# Reshaping an antibody interface against a bacterial DUF2000 protein

The target, a bacterial DUF2000 domain-containing protein: MTTPTRFDWDTKIAVVLRDDLQDWQKLNVTAFTTSGIAATVDGVVGEPYVDGDGTKYLPMFRQPVLVFSADAQRLKTIHERALRRDVIVAIYPEAIFATNNDDDNRATITDVPTDQLVLAGIAVRGDKREVDKVVRGAAMHT

The starting antibody Fv, heavy and light variable domains: VH: QVQLVQSGAEVKKPGSSVKVSCKVSGGSYDLKIANWVRQAPGQGLEWMGRINTILDTTNYAQKFQGRVTITADESTSTAYMELSSLRSEDTAVYYCARFFPEIDKEIWGQGTMVTVSS VL: DIQMTQSPSSLSASVGDRVTITCQASQDVDDDVNWYQHKPGKAPNLLISDADDLLTGVPSRFSGSGSGTHFTFTISSLQPEDIATYYCQHAGFWTEDTFGQGTKLEIK

Co-folded model of the target and the binder:
């Protein structure tokens, strides 16, 4: 695994949360959607953390995760942009709040047309300019 | 100096098919997203479809659904557009296009003239 | 699907004039509208993305504005090399990409 060049540092990770979610839902959506990015993007996760006694802890993202909020209509627009722009995409369908395993989670959308998906959130990664265009109109989450 | 290089002009009979290629040249660029647009003589620009190799999706304009197939060969950074059941009104210049975020520019191929005549 | 209606269909103006072209979308498209310049014998050239984002290297006399259903493209001071047909375009996914019918710009 090669360390990314300076050009690779011109990328962004962004999560967009639907603004009517409960706090636990926002935290869960953020964790789930970014897990796919961590697992599939070479070099996005850094080196292990080592404390003053030499104890090692798992590594984390080596670039920031930017978190935004949007209403349902804005999230639908952001979803559409993500599907046509040069980014990788993870989605969190609202329906998986009611399921309790990976097989059932995936089954919630197999018969749902893309334009009819109801998302609780989305995460994207790509060139910073593409990511900025995707999330345009969403506010940074406070 | 990135370019999209398209295959050459073609003359076709009605009812036949045409397959136009579009290769990314002039750098180490993956083919990610390619759009196909045509312009018939005296007409405006008409979007035909898109392939997104990042998400493994294709989208077609309803007008061409069932007649157009867009594919890609990622190993050669080449997109293809095949239009079947050709009619005289399919006479047009066919373009491929891709936006390159790295240079903040959309690059278009040189265009491929397809003439459909009996 | 979304229709993009340009106005005017053709336009004649003098060098130095301010030129305005409008585009109406049949439904709300947020700011997902692009503007293209198409000169005879050349491929189309993207000038403005996302309603108002001028691409790198495009002269500053070109600008765009709008959101929702009404969009405006402006050349602040027309130059001889600006002779072209101009298109607005909605970029979508579950709706098709759609070009306007074009505005042919000529110099008086």
């Amino acid at each position: 695994m090669t360390t990314p060049t300076r050009f690779d540092w011109d990328t962004k990770i962004a999560v967009v949360l639907r603004d009517d979610l409960q706090d636990w839902q926002k935290l869960n959506v953020t964790a789930f959607t970014t897990s796919g990015i961590a697992a599939t993007v070479d070099g996005v996760v850094g080196e292990p953390y080592v404390d003053g006694d030499g104890t090692k802890y798992l590594p984390m993202f080596r670039q920031p995760v930017l978190v935004f909020s949007a209403d349902a209509q804005r999230l639908k627009t952001i979803h559409e942009r993500a599907l046509r722009r040069d980014v990788i995409v993870a989605i969190y369908p609202e329906a998986i709040f009611a399921t309790n395993n990976d097989d059932d989670n995936r089954a919630t959308i197999t018969d749902v047309p893309t334009d009819q998906l109801v998302l609780a959130g989305i995460a994207v990664r790509g060139d910073k300019r593409e990511v900025d265009k995707v999330v345009r109109g969403a506010a940074m989450h406070t | 100096q990135v370019q999209l290089v398209q295959s050459g002009a073609e003359v076709k009979k009605p009812g036949s098919s045409v397959k136009v290629s579009c290769k990314v040249s002039g750098g180490s660029y993956d083919l990610k997203i390619a759009n196909w647009v045509r312009q018939a003589p005296g007409q405006g620009l008409e979007w035909m479809g898109r392939i997104n190799t990042i998400l493994d999706t294709t989208n077609y304009a309803q007008k061409f659904q069932g007649r157009v197939t867009i594919t890609a060969d990622e190993s050669t950074s080449t997109a293809y557009m095949e239009l079947s059941s050709l009619r005289s009104e399919d006479t047009a210049v066919y373009y491929c296009a891709r936006f390159f975020p790295e240079i903040d520019k959309e690059i278009w191929g040189q265009g491929t003239m397809v003439t459909v005549s009996s | 699907d979304i229709q993009m209606t340009q106005s005017p269909s053709s336009l004649s103006a003098s060098v130095g004039d301010r030129v305005t072209i409008t585009c109406q979308a049949s439904q709300d498209v947020d700011d997902d509208v692009n503007w293209y310049q198409h000169k005879p014998g050349k491929a189309p050239n993207l000038l403005i993305s996302d309603a108002d984002d001028l691409l790198t290297g495009v002269p500053s006399r070109f600008s765009g504005s709008g959101s929702g259903t009404h969009f405006t493209f402006t050349i602040s001071s027309l130059q001889p090399e600006d002779i072209a047909t101009y298109y607005c375009q909605h970029a979508g996914f579950w709706t098709e990409d759609t070009f306007g019918q074009g505005t042919k710009l000529e110099i008086k």

The site lay mainly along a target helix carrying R74, K76, T77, H79, E80, R81, L83 and R84, and ran on through loop residues R85 and D86. Nearby were the helical R129, E130 and K133 and the loop residue R136. It was a highly charged surface, rich in arginine, with L83 offering a hydrophobic foothold.

In the starting model, aspartates of the light chain faced the basic residues, CDR-L3 lay against the helix around E80, and the heavy chain gathered around L83 and D86. Antibody residues are marked heavy or light and numbered sequentially along each chain, not by an antibody numbering scheme. Every structure and every verdict on binding here came from computation rather than experiment.

## Step 1: heavy L55I

According to the prediction, heavy L55I made the binder better at holding the target, and it became the best design so far. This CDR-H2 residue rested against target L83 both as leucine and as isoleucine. Elsewhere, light D32 stopped leaning on target R81, and light W94 lost a hydrogen bond to target E80. Moving the branch closer to the backbone may have improved the hydrophobic fit, but the contacts themselves did not explain the gain.

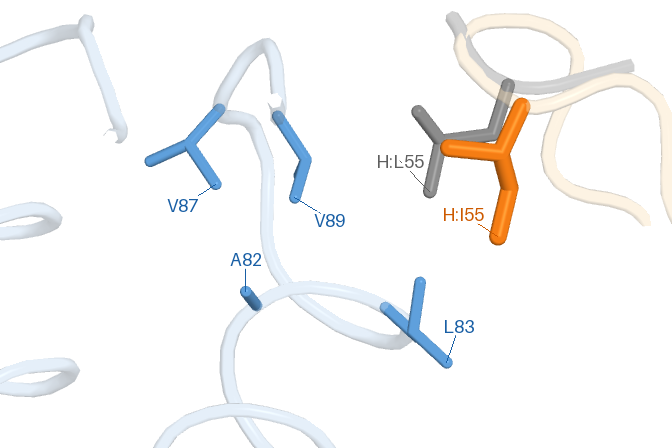
Heavy L55I beside target A82, L83, V87 and V89, with the old side chain in gray, the new one in orange and target residues in blue. Here and below, any dashes link polar atoms that lie close in one sampled model; the description keeps to bonds found in a majority of the models.

## Step 2: light G92E

With light G92E, binding was likely to be far poorer than in the best design so far, and the mutation was dropped. The CDR-L3 glycine had only grazed target E80 and R84. The glutamate variant could not be placed on the target with confidence, so its contacts could not be read. Crowding, repulsion from E80 and the loss of glycine's backbone freedom were all possible causes.

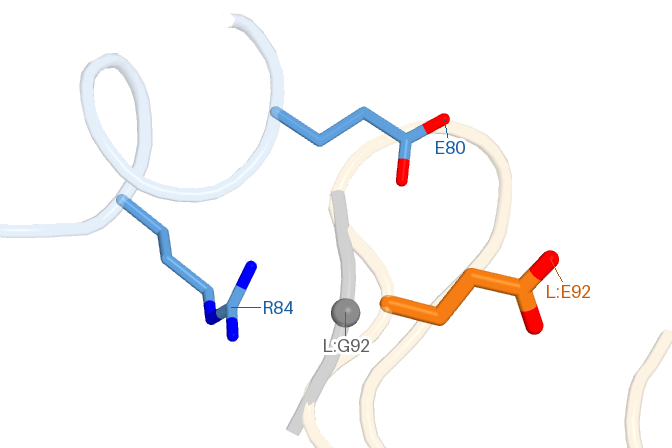
Light G92E with target E80 and R84.

## Step 3: heavy D104E

Binding-wise, the heavy D104E variant was predicted to be essentially unchanged, so aspartate stayed. In CDR-H3, D104 lay against target R129. The longer glutamate kept that contact and added a salt bridge to the same arginine. An exposed ion pair often earns little more than it costs in lost hydration and flexibility, which may have been the case here.

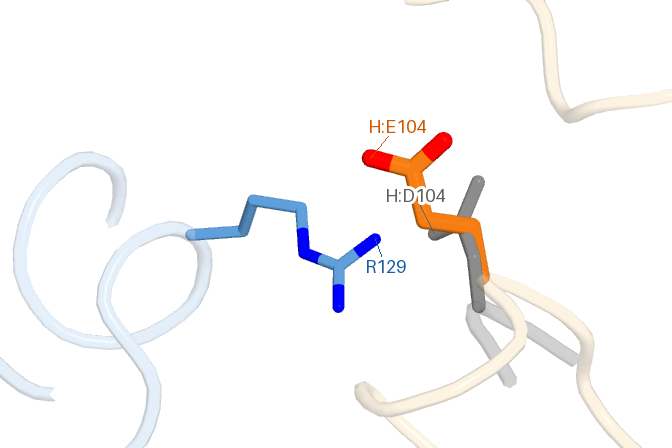
Heavy D104E with target R129.

## Step 4: heavy P101M

Heavy P101M came out as affinity-preserving in the calculation and was not carried forward. The CDR-H3 proline touched target D86, D127 and E130. Methionine kept D127 and E130, exchanged D86 for R129, and made a backbone hydrogen bond to that arginine.

The effects spread. Heavy R98 lost its salt bridge to D86 and heavy F99 left E130, while an unfavorable approach of heavy E102 to D86 disappeared. Light D32 gained contact with target R81 and a salt bridge to R136, which light D50 now also leaned on. The gains and losses apparently cancelled.

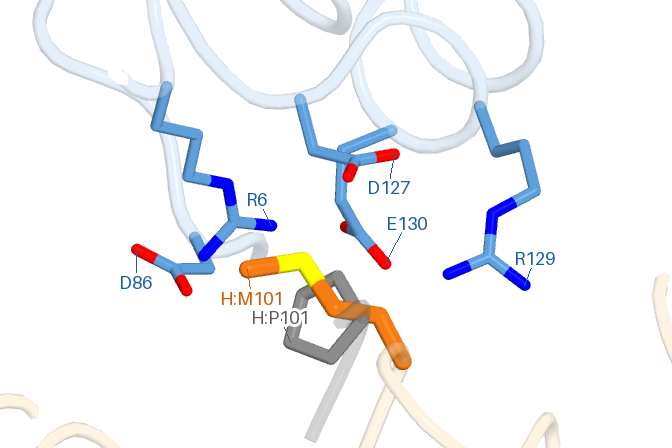
Heavy P101M with target R6, D86, D127, R129 and E130.

## Step 5: light S49G

By prediction, light S49G left the binder no better or worse at holding the target, and serine was retained. This framework residue had hydrogen-bonded to target K133, whereas glycine made no lasting contact. A bond to a flexible lysine that water could satisfy just as well was probably worth little.

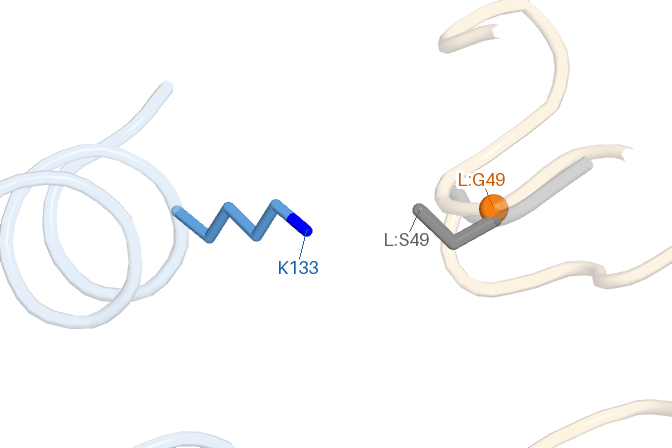
Light S49G with target K133.

## Step 6: light D32Y

Once light D32Y was made, binding was expected to be much poorer, and the mutation was discarded. The CDR-L1 aspartate had formed salt bridges with target R81 and R84, despite sitting close to the like-charged E80. Tyrosine lay against R81 and hydrogen-bonded to it, but could replace neither ion pair.

Light D31 also lost its salt bridge to R81, and light F93 lost both its backbone hydrogen bond to E80 and its contact with L83. I would infer that the bulky, neutral ring removed a charge anchor and disturbed the neighboring CDR-L3.

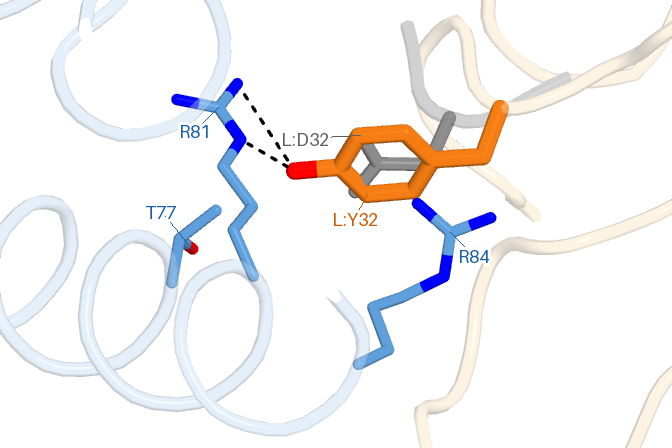
Light D32Y with target T77, R81 and R84.

## Step 7: light G92F

In modelled binding, the light G92F variant was severely impaired, so glycine stayed. Where glycine had brushed target E80 and R84, phenylalanine pressed against E80, and light W94 lost its backbone hydrogen bond to that residue.

Since an acidic and an aromatic side chain had both fared badly, charge repulsion could not be the whole explanation. More likely the loop had little room here, or needed a backbone conformation that glycine adopts easily.

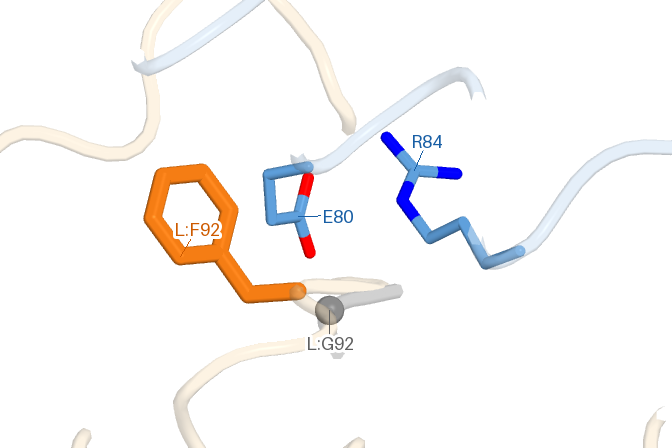
Light G92F with target E80 and R84.

## Step 8: light D31G

Light D31G was classed as affinity-enhancing by the prediction and joined heavy I55 in the best design so far. The CDR-L1 aspartate had made salt bridges to target R81 and R136 and rested against the latter. Glycine gave all of this up, keeping only a glancing touch on R81, while light D30 gained contact with target T77.

Both arginines had other acidic partners in the light chain, so D31 may have been redundant. Removing it could have eased repulsion among the clustered aspartates, or let the loop settle closer to the helix.

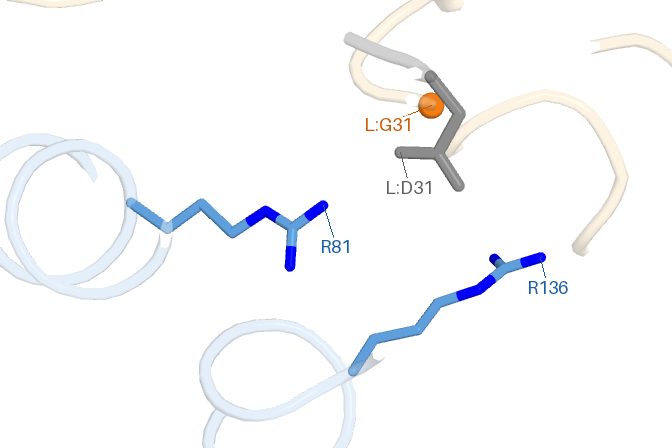
Light D31G with target R81 and R136.

## Step 9: light D32E

The prediction had light D32E making the binder worse at holding the target, and it was set aside. Glutamate kept the salt bridges to target R81 and R84 and reached R85 and R136 as well, but lost the aspartate's close fit against R81. Light D30 left T77, light D50 lost its backbone hydrogen bond to R136, and light D52 lost its salt bridge there.

The longer side chain seemed to win its new partners at its neighbors' expense. Taken with the tyrosine result, this suggested that the position needed both negative charge and short reach.

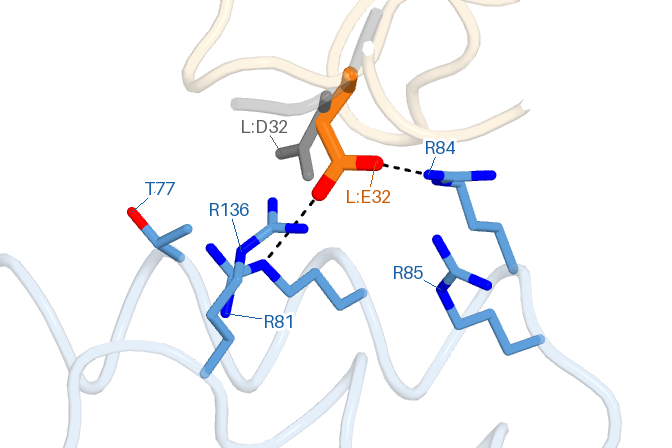
Light D32E with target T77, R81, R84, R85 and R136.

## Step 10: heavy R50L

With heavy R50L in place, binding was likely to be poorer, and arginine was kept. This CDR-H2 residue had only skimmed target R84, and leucine made no persistent contact at all. Light T95 gained hydrogen bonds to target E80, one of them involving backbone.

The direct contacts did not account for the loss. The arginine may have supported the surrounding loops, a role that would not appear among its contacts with the target.

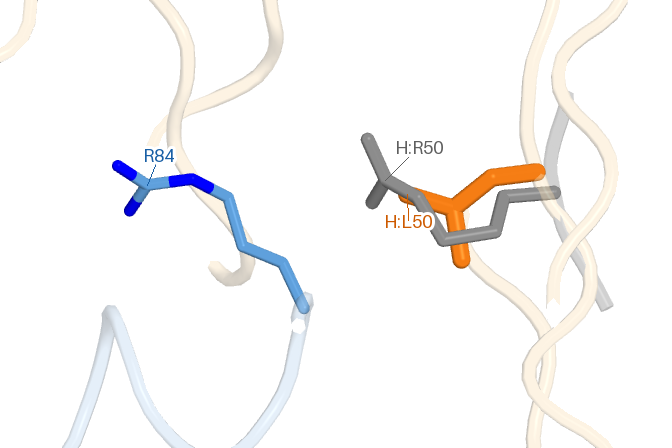
Heavy R50L with target R84.

## Step 11: heavy I55T

For binding, the heavy I55T variant was computed to be impaired, so isoleucine remained. Threonine still touched target L83. Heavy R50 gained contact with target R84, but light F93 lost its own, and light D30 came away from T77.

Threonine branches at the same carbon as isoleucine but is smaller and polar. With leucine also outperformed, the position appeared to favor isoleucine's combination of shape and hydrophobic bulk.

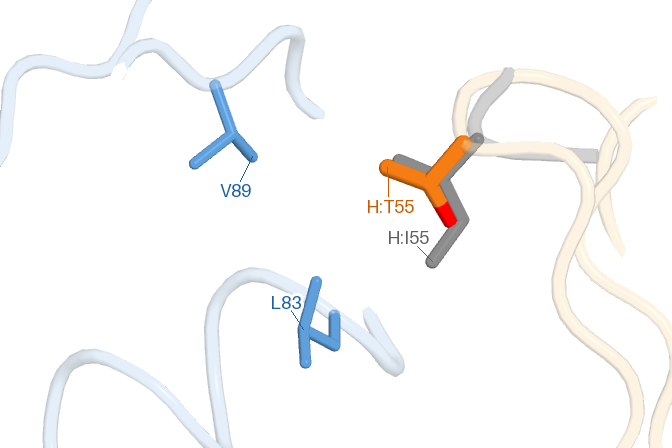
Heavy I55T with target L83 and V89.

## Step 12: light W94F

Light W94F was predicted to be affinity-enhancing and was taken into the best design so far. The CDR-L3 tryptophan had spread over target H79, E80, L83, T114 and D115, hydrogen-bonding to E80 through both backbone and side chain. Phenylalanine kept the backbone bond and the contacts with H79, E80, T114 and D115, but exchanged L83 for K76.

The indole hydrogen bond was evidently dispensable. The smaller ring may have seated more comfortably, while light F93 and heavy I55 continued to cover L83.

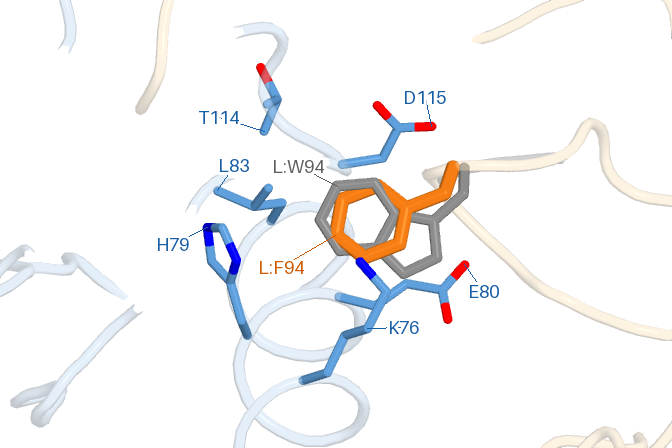
Light W94F with target K76, H79, E80, L83, T114 and D115.

## Step 13: heavy K32R

According to the calculation, heavy K32R made the binder neither better nor worse at holding the target, and lysine stayed. Both side chains reached from CDR-H1 to lie against target D86 and form a salt bridge with it. Either positive group seemed sufficient.

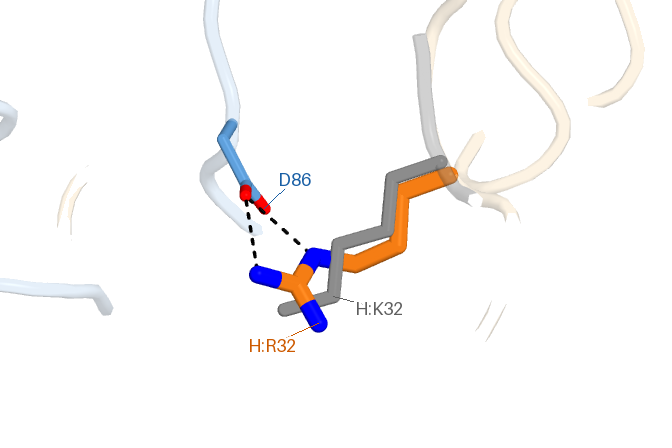
Heavy K32R with target D86.

## Step 14: light D53E

If light D53E was made, binding was expected to be comparable, so it was not adopted. The CDR-L2 aspartate, paired with target K133 in the starting model, by now made only marginal contact with it. Glutamate formed a salt bridge with target R136 instead. That arginine was already engaged by light D50 and D52, so another partner probably added little.

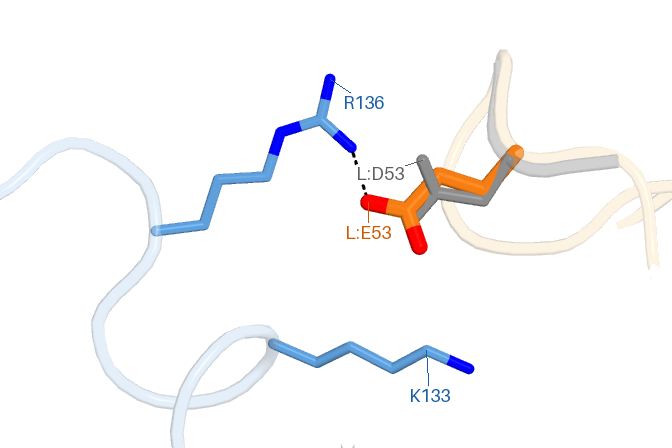
Light D53E with target K133 and R136.

## The resulting design

The best design overall carried heavy L55I, light D31G and light W94F. It was predicted to bind far better than the starting antibody, with a confidently modelled interface.

Its sequence: VH: QVQLVQSGAEVKKPGSSVKVSCKVSGGSYDLKIANWVRQAPGQGLEWMGRINTIIDTTNYAQKFQGRVTITADESTSTAYMELSSLRSEDTAVYYCARFFPEIDKEIWGQGTMVTVSS VL: DIQMTQSPSSLSASVGDRVTITCQASQDVDGDVNWYQHKPGKAPNLLISDADDLLTGVPSRFSGSGSGTHFTFTISSLQPEDIATYYCQHAGFFTEDTFGQGTKLEIK

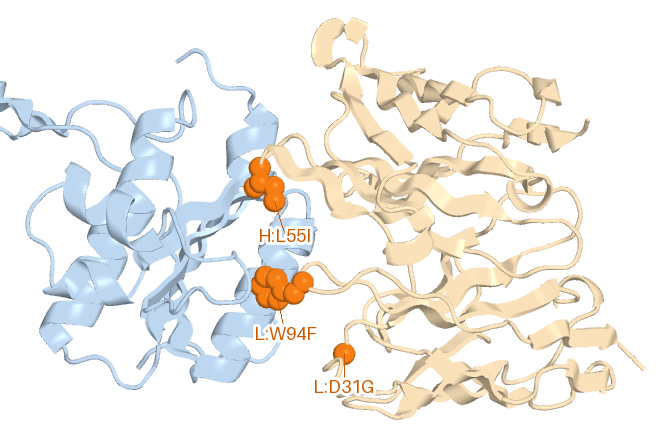
The whole final complex, with the target in pale blue, the binder in pale orange and the side chains that differ from the start as orange spheres.

## What this target wants from a binder

Along the main helix, the predictions favored a short acid at light 32 between target R81 and R84, glycine at light 31 and 92, and phenylalanine over tryptophan at light 94. Beside target L83 they favored isoleucine at heavy 55. Arginine was preferred to leucine at heavy 50, despite its slight contact.

Target D86 was met by positive charge from heavy R98 and heavy 32, where lysine and arginine served equally. Light D30, D50 and D52 paired with target arginines, and light A91 and F93 held the helix through packing and backbone hydrogen bonds. These residues and heavy R98 were never mutated, so their importance rested on modelled contacts alone. Heavy 101 and 104 and light 49 and 53 tolerated the substitutions tried.

The predictions argued against large side chains at light 92, a longer or aromatic residue at light 32, and a small polar one at heavy 55. They also gave no reward for simply adding salt bridges: on this charged surface, well-placed acids and a close fit appeared to matter more.